The target was an excisionase family DNA binding domain-containing protein.

Target sequence: MFFTHPGLTRRQVKEICAKFQCSQNEFVARRFEDGFLVSLRNKEYRVKFSPGRFSQIVFVKEVVRVTSNRKQGRR

Starting minibinder: QNQQEEREMRIELRAFMEHVMALFKKSGSSRLQKMIQQAQRQYNALKAGELSPKEMKDFKRTLVELARAIYQELDEMEEQQQQQQ

Here is the predicted structure of the unmutated complex.
């Protein structure tokens, strides 16, 4: 079901799966700037595509973001 | 049928060329000027209706290579600014 990734075309999902060697169930993606933030295996990546039906990935970079560091709670 | 696919490809390549030119202007790269000039020649031929389907695929490949290179340069510029802080 390709609409489990809103905003991505079927081609774009396929490109992400090939690039990261994953299944479509292993990542979530959300729109960010002129591309997407892809969350996979506790990491985030900025991913950008060429425009059009035959989209190809043209940029990938792991983002080191200040997420909640989880703190381990109390330790 | 094939004519519809070619028309759609021309529309997509035009949009892609505009996107690449906006990225190039933002980067200010002198390194990519030759490849940009190649892409401009291909785009002029596209507008004149002079590209075969194979040549349109070649143009798309050039645009993908340009987009990748320009995004890499923009990212490197951003990283250098952060490291200088």
């Amino acid at each position: 079901m390709f609409f489990t990734h809103p905003g991505l075309t079927r081609r774009q999902v396929k490109e992400i799966c090939a690039k990261f060697q994953c299944s479509q169930n292993e990542f979530v993606a959300r729109r960010f700037e002129d591309g997407f933030l892809v969350s996979l295996r506790n990491k985030e990546y900025r991913v950008k595509f060429s425009p059009g039906r035959f989209s190809q990935i043209v940029f990938v970079k792991e983002v080191v973001r200040v997420t909640s560091n989880r703190k381990q709670g109390r330790r | 049928q094939n004519q519809q696919e070619e028309r759609e490809m021309r529309i997509e390549l035009r949009a892609f060329m505009e996107h690449v030119m906006a990225l190039f202007k933002k980067s200010g790269s002198s390194r990519l000027q030759k490849m940009i000039q190649q892409a401009q020649r291909q785009y002029n031929a596209l507008k004149a209706g002079e590209l075969s389907p194979k040549e349109m695929k070649d143009f798309k490949r050039t645009l993908v290579e340009l987009a990748r290179a320009i995004y890499q340069e923009l990212d490197e510029m951003e990283e250098q600014q952060q490291q200088q802080q």

All the structures and binding effects described here came from computation, and none was measured.

## Mutant 1: K26E + Q38N

The predicted binding outcome for K26E + Q38N, compared with the starting design, was a loss. K26E reversed a charge on the binder's helix 1, and Q38N shortened a side chain on helix 2. Neither position held a steady target contact before or after, so the contacts did not explain the result. The starting design remained the incumbent, the best so far.

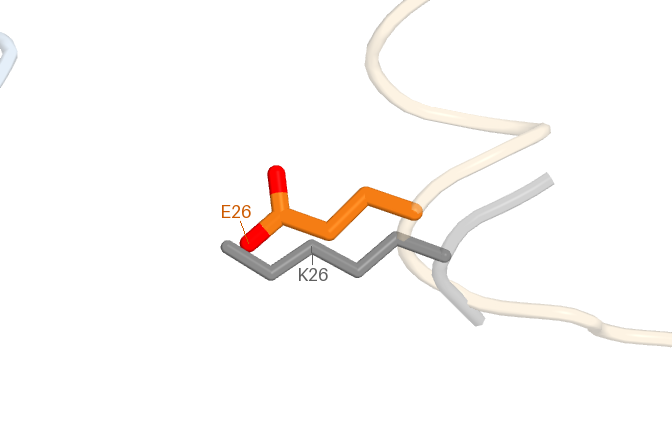
K26E, with no target residue near enough to draw; close-ups show the old side chain in gray, the new one in orange and target residues in blue. Only one of the repeated predictions is pictured each time, with dashes for its possible hydrogen bonds; the text goes by what most predictions agree on, which may be fewer bonds.

## Mutant 2: Q33E + E79Q

When introduced into this binder, Q33E + E79Q left predicted binding about the same. Position 33, on helix 2, had no steady contact either way. On helix 3, E79 had formed a salt bridge with target K61, which neutral Q79 only grazed. That bridge appeared dispensable, perhaps because binder D75 also paired with K61. Neither change was kept.

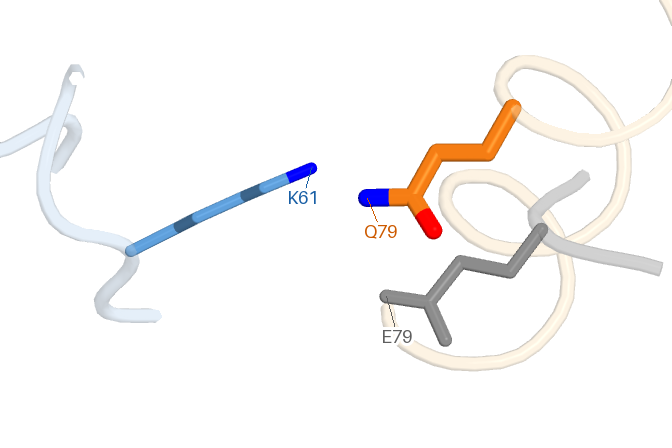
E79Q beside target K61.

## Mutant 3: K60L + E78Y

The changes were K60L + E78Y, both on helix 3, and the modelled hold on the target was neither tighter nor looser. K60 had rested against target F54 and hydrogen-bonded to its backbone. Leucine kept the nonpolar contact but could not make the bond. E78 had brushed target R46, while Y78 found no steady partner. The incumbent stayed.

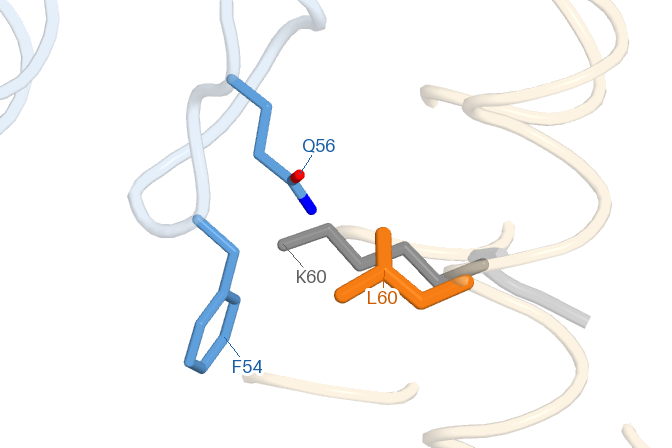
K60L with target F54 and Q56.

## Mutant 4: S27A + K60Y

For S27A + K60Y, the predicted outcome against the incumbent was a gain. Y60 kept both of lysine's interactions with target F54 and added hydrogen bonds to target S50 and the backbone of P51. Tyrosine plausibly suited this loop by offering a broad ring for packing and a hydroxyl for polar partners. Position 27, on helix 1, made no steady contact in either form, so Y60 was the likelier contributor, although it was not tested alone. Both changes were carried forward.

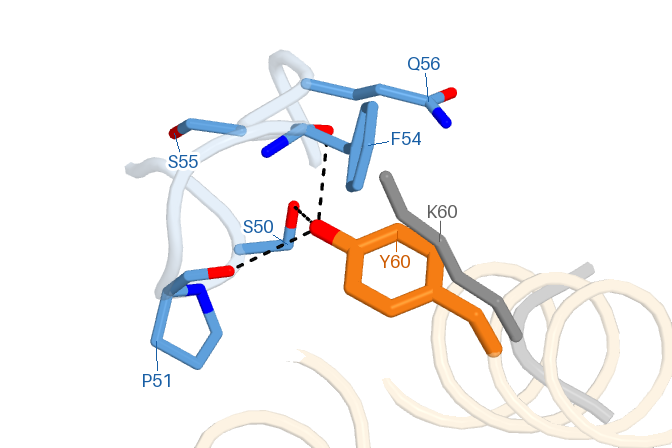
K60Y with target S50, P51, F54, S55 and Q56.

## Mutant 5: E8R + A67K

Introducing E8R + A67K was predicted to impair binding severely. On helix 1, E8 had lain against target R53 and formed a salt bridge with it, whereas R8 made no steady contact. On helix 3, K67 preserved alanine's contact with target V58 and added a hydrogen bond to the backbone of target F49. Binder E12 also lost its packing against target G52. Repulsion from R53 or a charge crowded against V58 could have been responsible. Both changes were dropped.

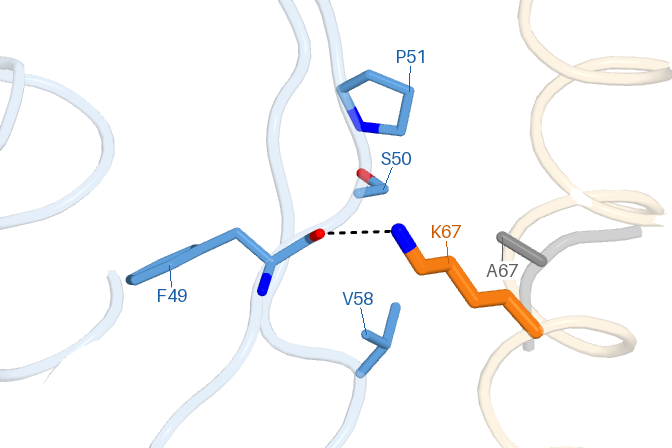
A67K with target F49, S50, P51 and V58.

## Mutant 6: E5Q + E8S

With E5Q + E8S, the computed grip on the target was essentially unchanged. These helix 1 changes removed E5's glancing contact with target R53, along with E8's packing and salt bridge to it. Losing that bridge therefore seemed an insufficient explanation for mutant 5. The incumbent was retained.

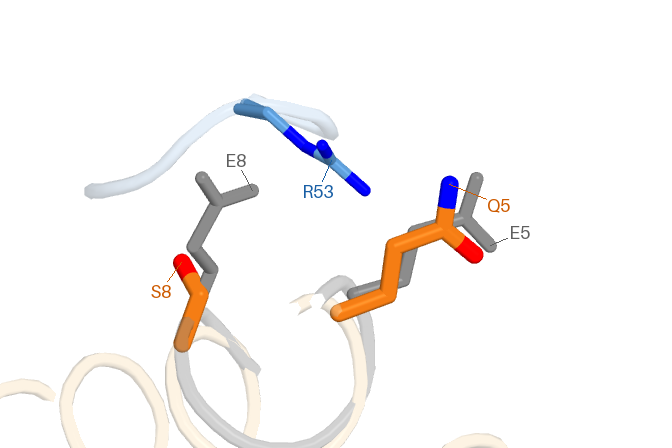
E5Q and E8S near target R53.

## Mutant 7: E8Q + K57M

Relative to the incumbent, E8Q + K57M came out as a predicted gain. Q8 gave up the contacts with target R53. On helix 3, K57 had lacked a steady partner, but M57 settled against target F54. Methionine's flexible, nonpolar side chain suits an aromatic neighbor, which may have helped, though the two effects were not separated. This mutant became the incumbent.

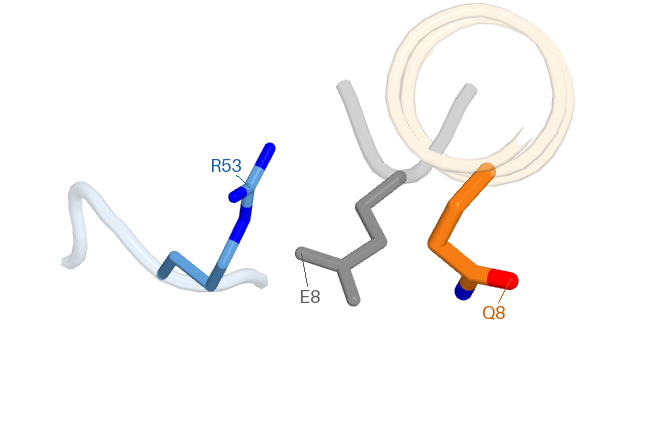
E8Q near target R53.

## Mutant 8: Y60V + E79W

In this binder, Y60V + E79W greatly weakened predicted binding. The short valine lost all of tyrosine's interactions with target S50, P51 and F54, and only skimmed target Q56. W79 lost the salt bridge to target K61, and binder M57 came away from F54. New contacts from binder E12 to target R53 and binder H19 to P51 did not compensate. Since mutant 2 had tolerated losing the K61 bridge, Y60V was the stronger suspect. Neither change was kept.

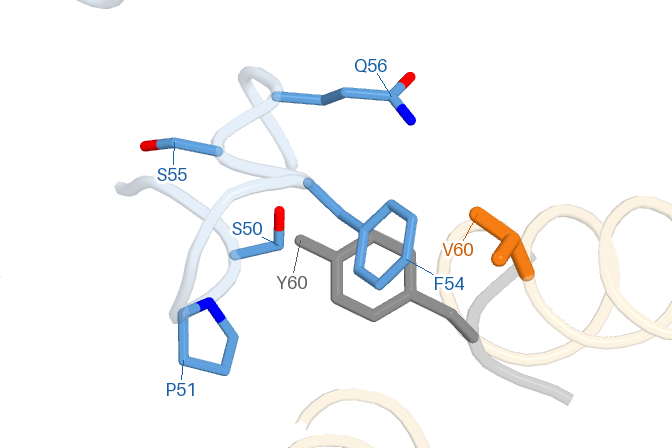
Y60V with target S50, P51, F54, S55 and Q56.

## Mutant 9: H19L + K26E

The changes were H19L + K26E, on helix 1, and the predicted hold was tighter. H19 had lightly touched target D34, while L19 lightly touched P51, a reasonable nonpolar partner. Position 26 still had no steady contact. Elsewhere, target R53 gained a hydrogen bond with the backbone of binder E5, and binder E12 engaged it through a salt bridge and a bond to its backbone. Helix 1 may have seated better, but K26E had also been part of a predicted loss in mutant 1, and neither change could be credited alone. Both were carried forward.

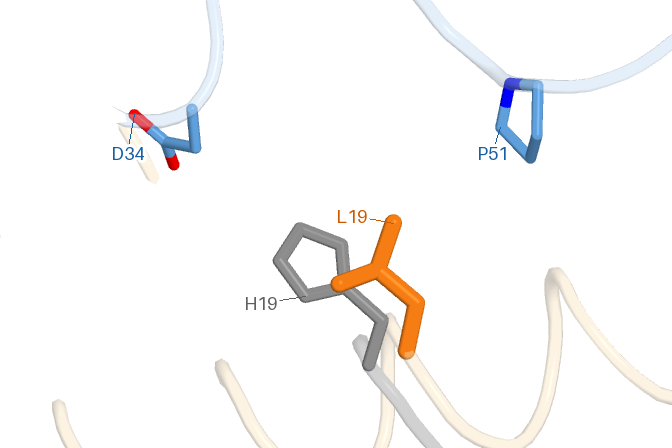
H19L with target D34 and P51.

## Mutant 10: E5S + Y60A

The modelled outcome for E5S + Y60A, against the new incumbent, was a large loss. S5 still hydrogen-bonded to target R53, but A60 retained none of tyrosine's contacts with the S50 to F54 loop. A methyl group was presumably too small to reach it. The incumbent stayed.

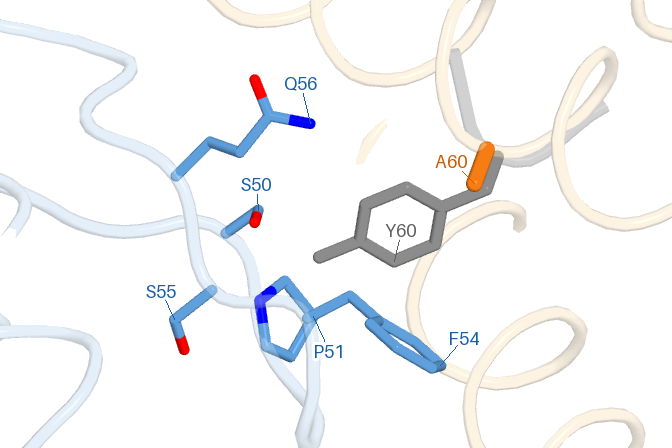
Y60A with target S50, P51, F54, S55 and Q56.

## Mutant 11: E12P + D75S

Once introduced, E12P + D75S sharply impaired predicted binding. The mutant could not be placed reliably on the target, so its contacts were unknown. E12 had engaged target G52 and R53, while D75, on helix 3, had lain against target F59 and K61 and paired with the latter's charge. The changes removed acidic partners at both ends of the site, and proline may also have distorted helix 1. Both were discarded.

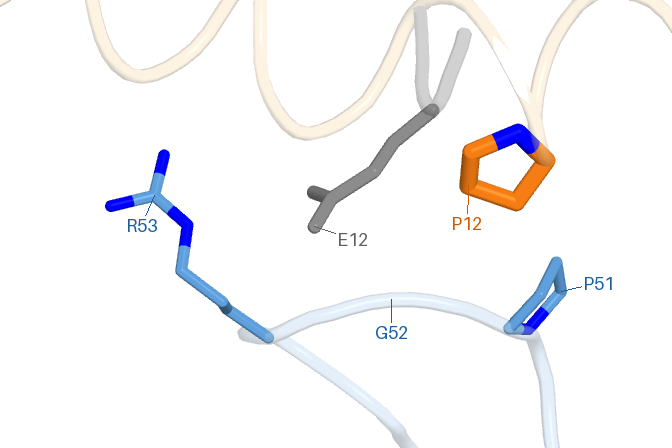
E12P, laid onto the earlier design's pose, with target P51, G52 and R53.

## Mutant 12: E12N + Y60L

With E12N + Y60L, the computed hold was far looser. Again, no dependable bound arrangement emerged. Asparagine lacked the charge for E12's salt bridge to target R53, and leucine lacked the hydroxyl that Y60 offered the same loop. Either loss could have mattered, and the incumbent was unchanged.

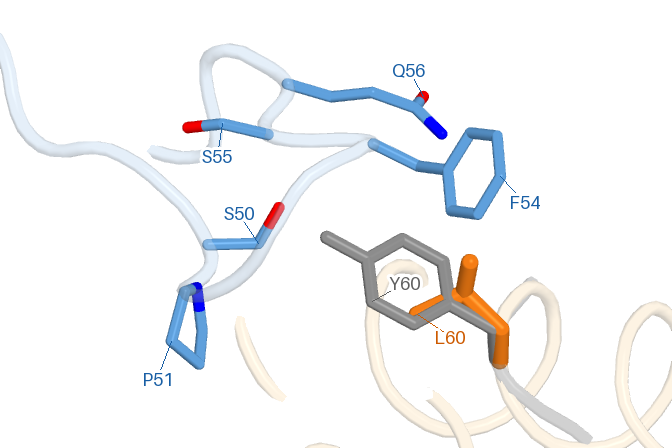
Y60L, laid onto the earlier design's pose, with target S50, P51, F54, S55 and Q56.

## Mutant 13: Y60M + E78Q

Compared with the incumbent, Y60M + E78Q was a large predicted loss. M60 gave up tyrosine's contacts and merely brushed target Q56, while Q78 gained a faint contact with target R46. Binder L19 settled onto target P51, but binder E5, M57 and V64 lost their contacts with target R53, F54 and Q56, respectively. Nonpolar length apparently could not replace the ring and hydroxyl. Neither change was kept.

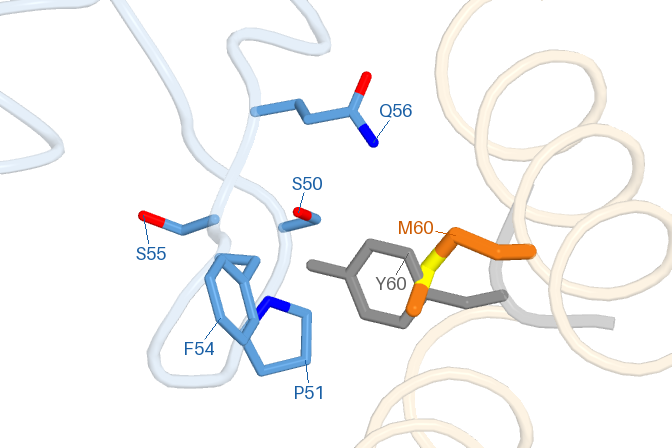
Y60M with target S50, P51, F54, S55 and Q56.

## Mutant 14: E5L + V64I

Putting E5L + V64I into the binder was predicted to weaken binding greatly. L5 only grazed target R53, without the earlier backbone hydrogen bond. On helix 3, I64 rested against target Q56 as valine had. However, binder M9 and M57 both lost target F54, and E12 lost its salt bridge to R53. The extra bulk at 64 may have shifted the loop, though E5L could not be ruled out. The incumbent stayed.

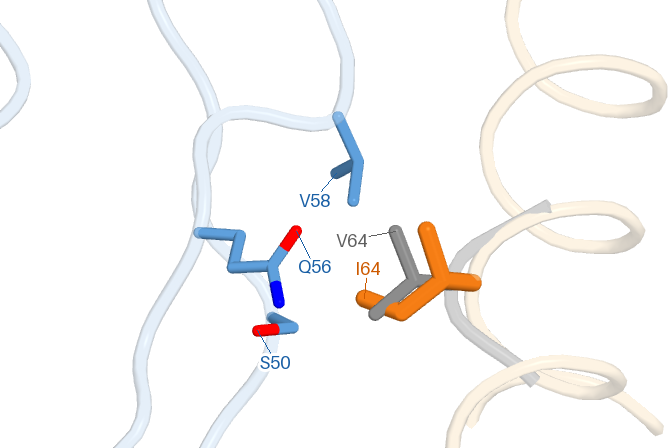
V64I with target S50, Q56 and V58.

## Mutant 15: R68Y + E78Y

The changes were R68Y + E78Y, and the predicted grip was much looser. R68, on helix 3, had contacted target V58 and hydrogen-bonded to the backbone of target I57. Y68 lay against V58 and F59 but lost that bond, and binder E5 lost its bond to target R53. Y78 made no steady contact and had been tolerated in mutant 3, pointing to arginine's long, hydrogen-donating side chain as the important loss. Both changes were dropped.

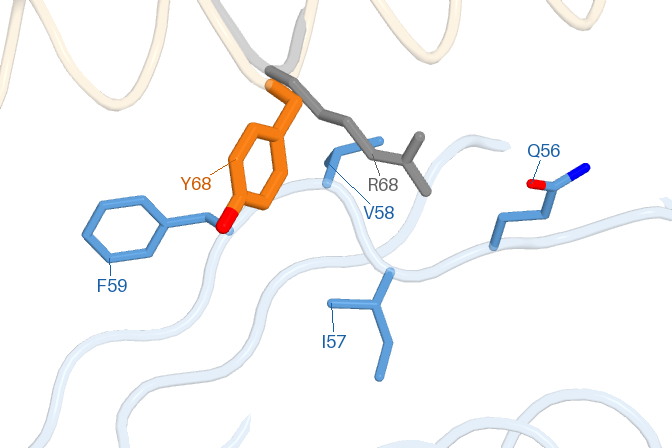
R68Y with target Q56, I57, V58 and F59.

## Mutant 16: M9L + A67L

Against the incumbent, the predicted outcome for M9L + A67L was a wash. L9, on helix 1, preserved methionine's contact with target F54, and L67 reached target S50 as well as V58. Binder L19 gained packing against target P51, while E12 lost it against target G52. Position 67 thus seemed to have room for a larger nonpolar group, hinting that size alone did not explain mutant 5. Neither change was adopted.

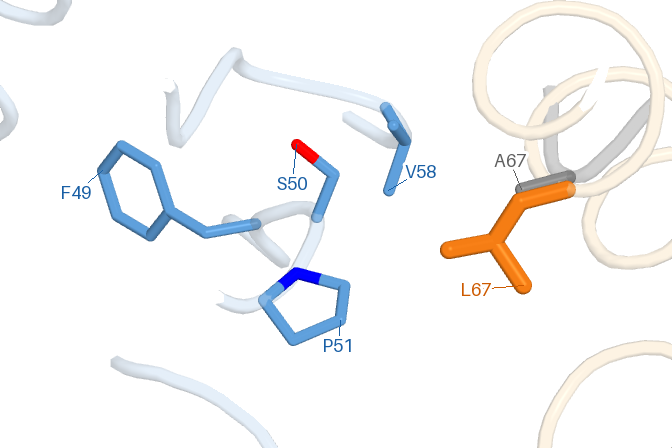
A67L with target F49, S50, P51 and V58.

## Mutant 17: M57A + E79Q

When introduced, M57A + E79Q had little effect on predicted binding. A57 no longer reached target F54, Q79 traded the salt bridge to target K61 for a slight touch, and binder E5 lost its bond to target R53. These contacts all looked expendable, which cast doubt on M57's packing as the explanation for mutant 7. The incumbent was retained.

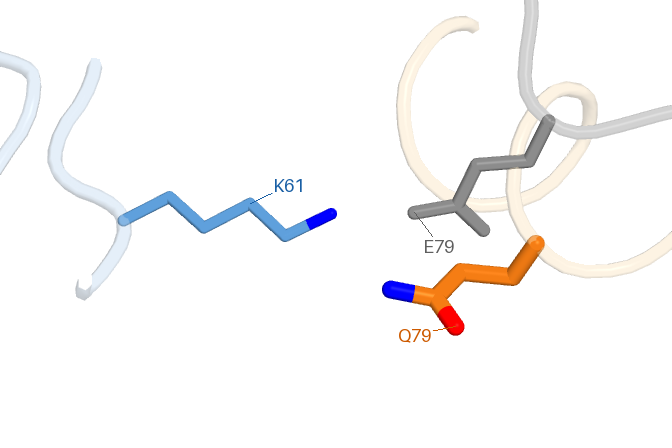
E79Q beside target K61.

## Mutant 18: Y60K + E78Q

With Y60K + E78Q, the modelled hold was far looser. The restored lysine hydrogen-bonded to the backbone of target F54 and both bonded to and lay against target Q56, but missed S50 and P51. Binder E5's bond and E12's salt bridge to target R53 disappeared, as did M57's contact with F54. Position 78 had no steady contact either way, so losing tyrosine was the likelier cause. Neither change was kept.

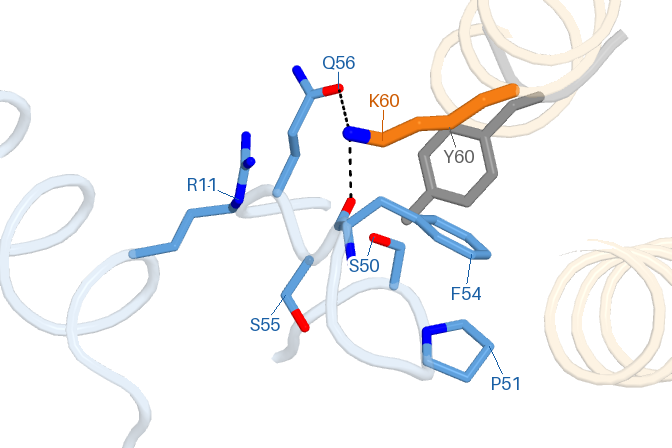
Y60K with target R11, S50, P51, F54, S55 and Q56.

## The final design and what the target wants

The best design was mutant 9, which carried E8Q + H19L + K26E + S27A + K57M + K60Y. It was predicted to bind far better than the starting design, with a confidently modelled interface.

Final sequence: QNQQEERQMRIELRAFMELVMALFKEAGSSRLQKMIQQAQRQYNALKAGELSPKEMMDFYRTLVELARAIYQELDEMEEQQQQQQ

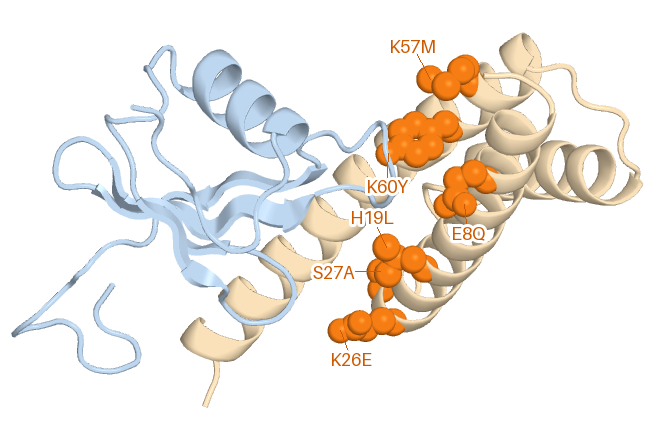
The final complex, with the target in pale blue, the binder in pale orange and side chains that differ from the start as orange spheres.

The predictions most consistently favored tyrosine at binder position 60, packing against target F54 and hydrogen-bonding along the S50 to F54 loop. Every mutant that replaced it, whether with valine, alanine, leucine, methionine or lysine, fared far worse, although each carried a second change. Around that loop, the modelled interface used an acidic E12 for target R53, methionine or leucine at 9 for F54, and F16 for S50 and P51.

Further along the site, the predictions favored valine at binder position 64 beside target Q56, alanine or leucine at 67 against V58, and arginine at 68 for the I57 backbone. Binder Y71 covered target K48, V58 and F59, and acidic D75 paired with K61. F16 and Y71 were never varied, so only their contacts supported them.

The binder's salt bridges from positions 8 and 79 and the packing from 57 appeared optional. Besides replacing Y60, the changes to avoid, all inferred from paired edits, were positive charge at 8 and 67, proline or loss of acidity at 12, serine at 75, tyrosine at 68, and leucine at 5 together with isoleucine at 64.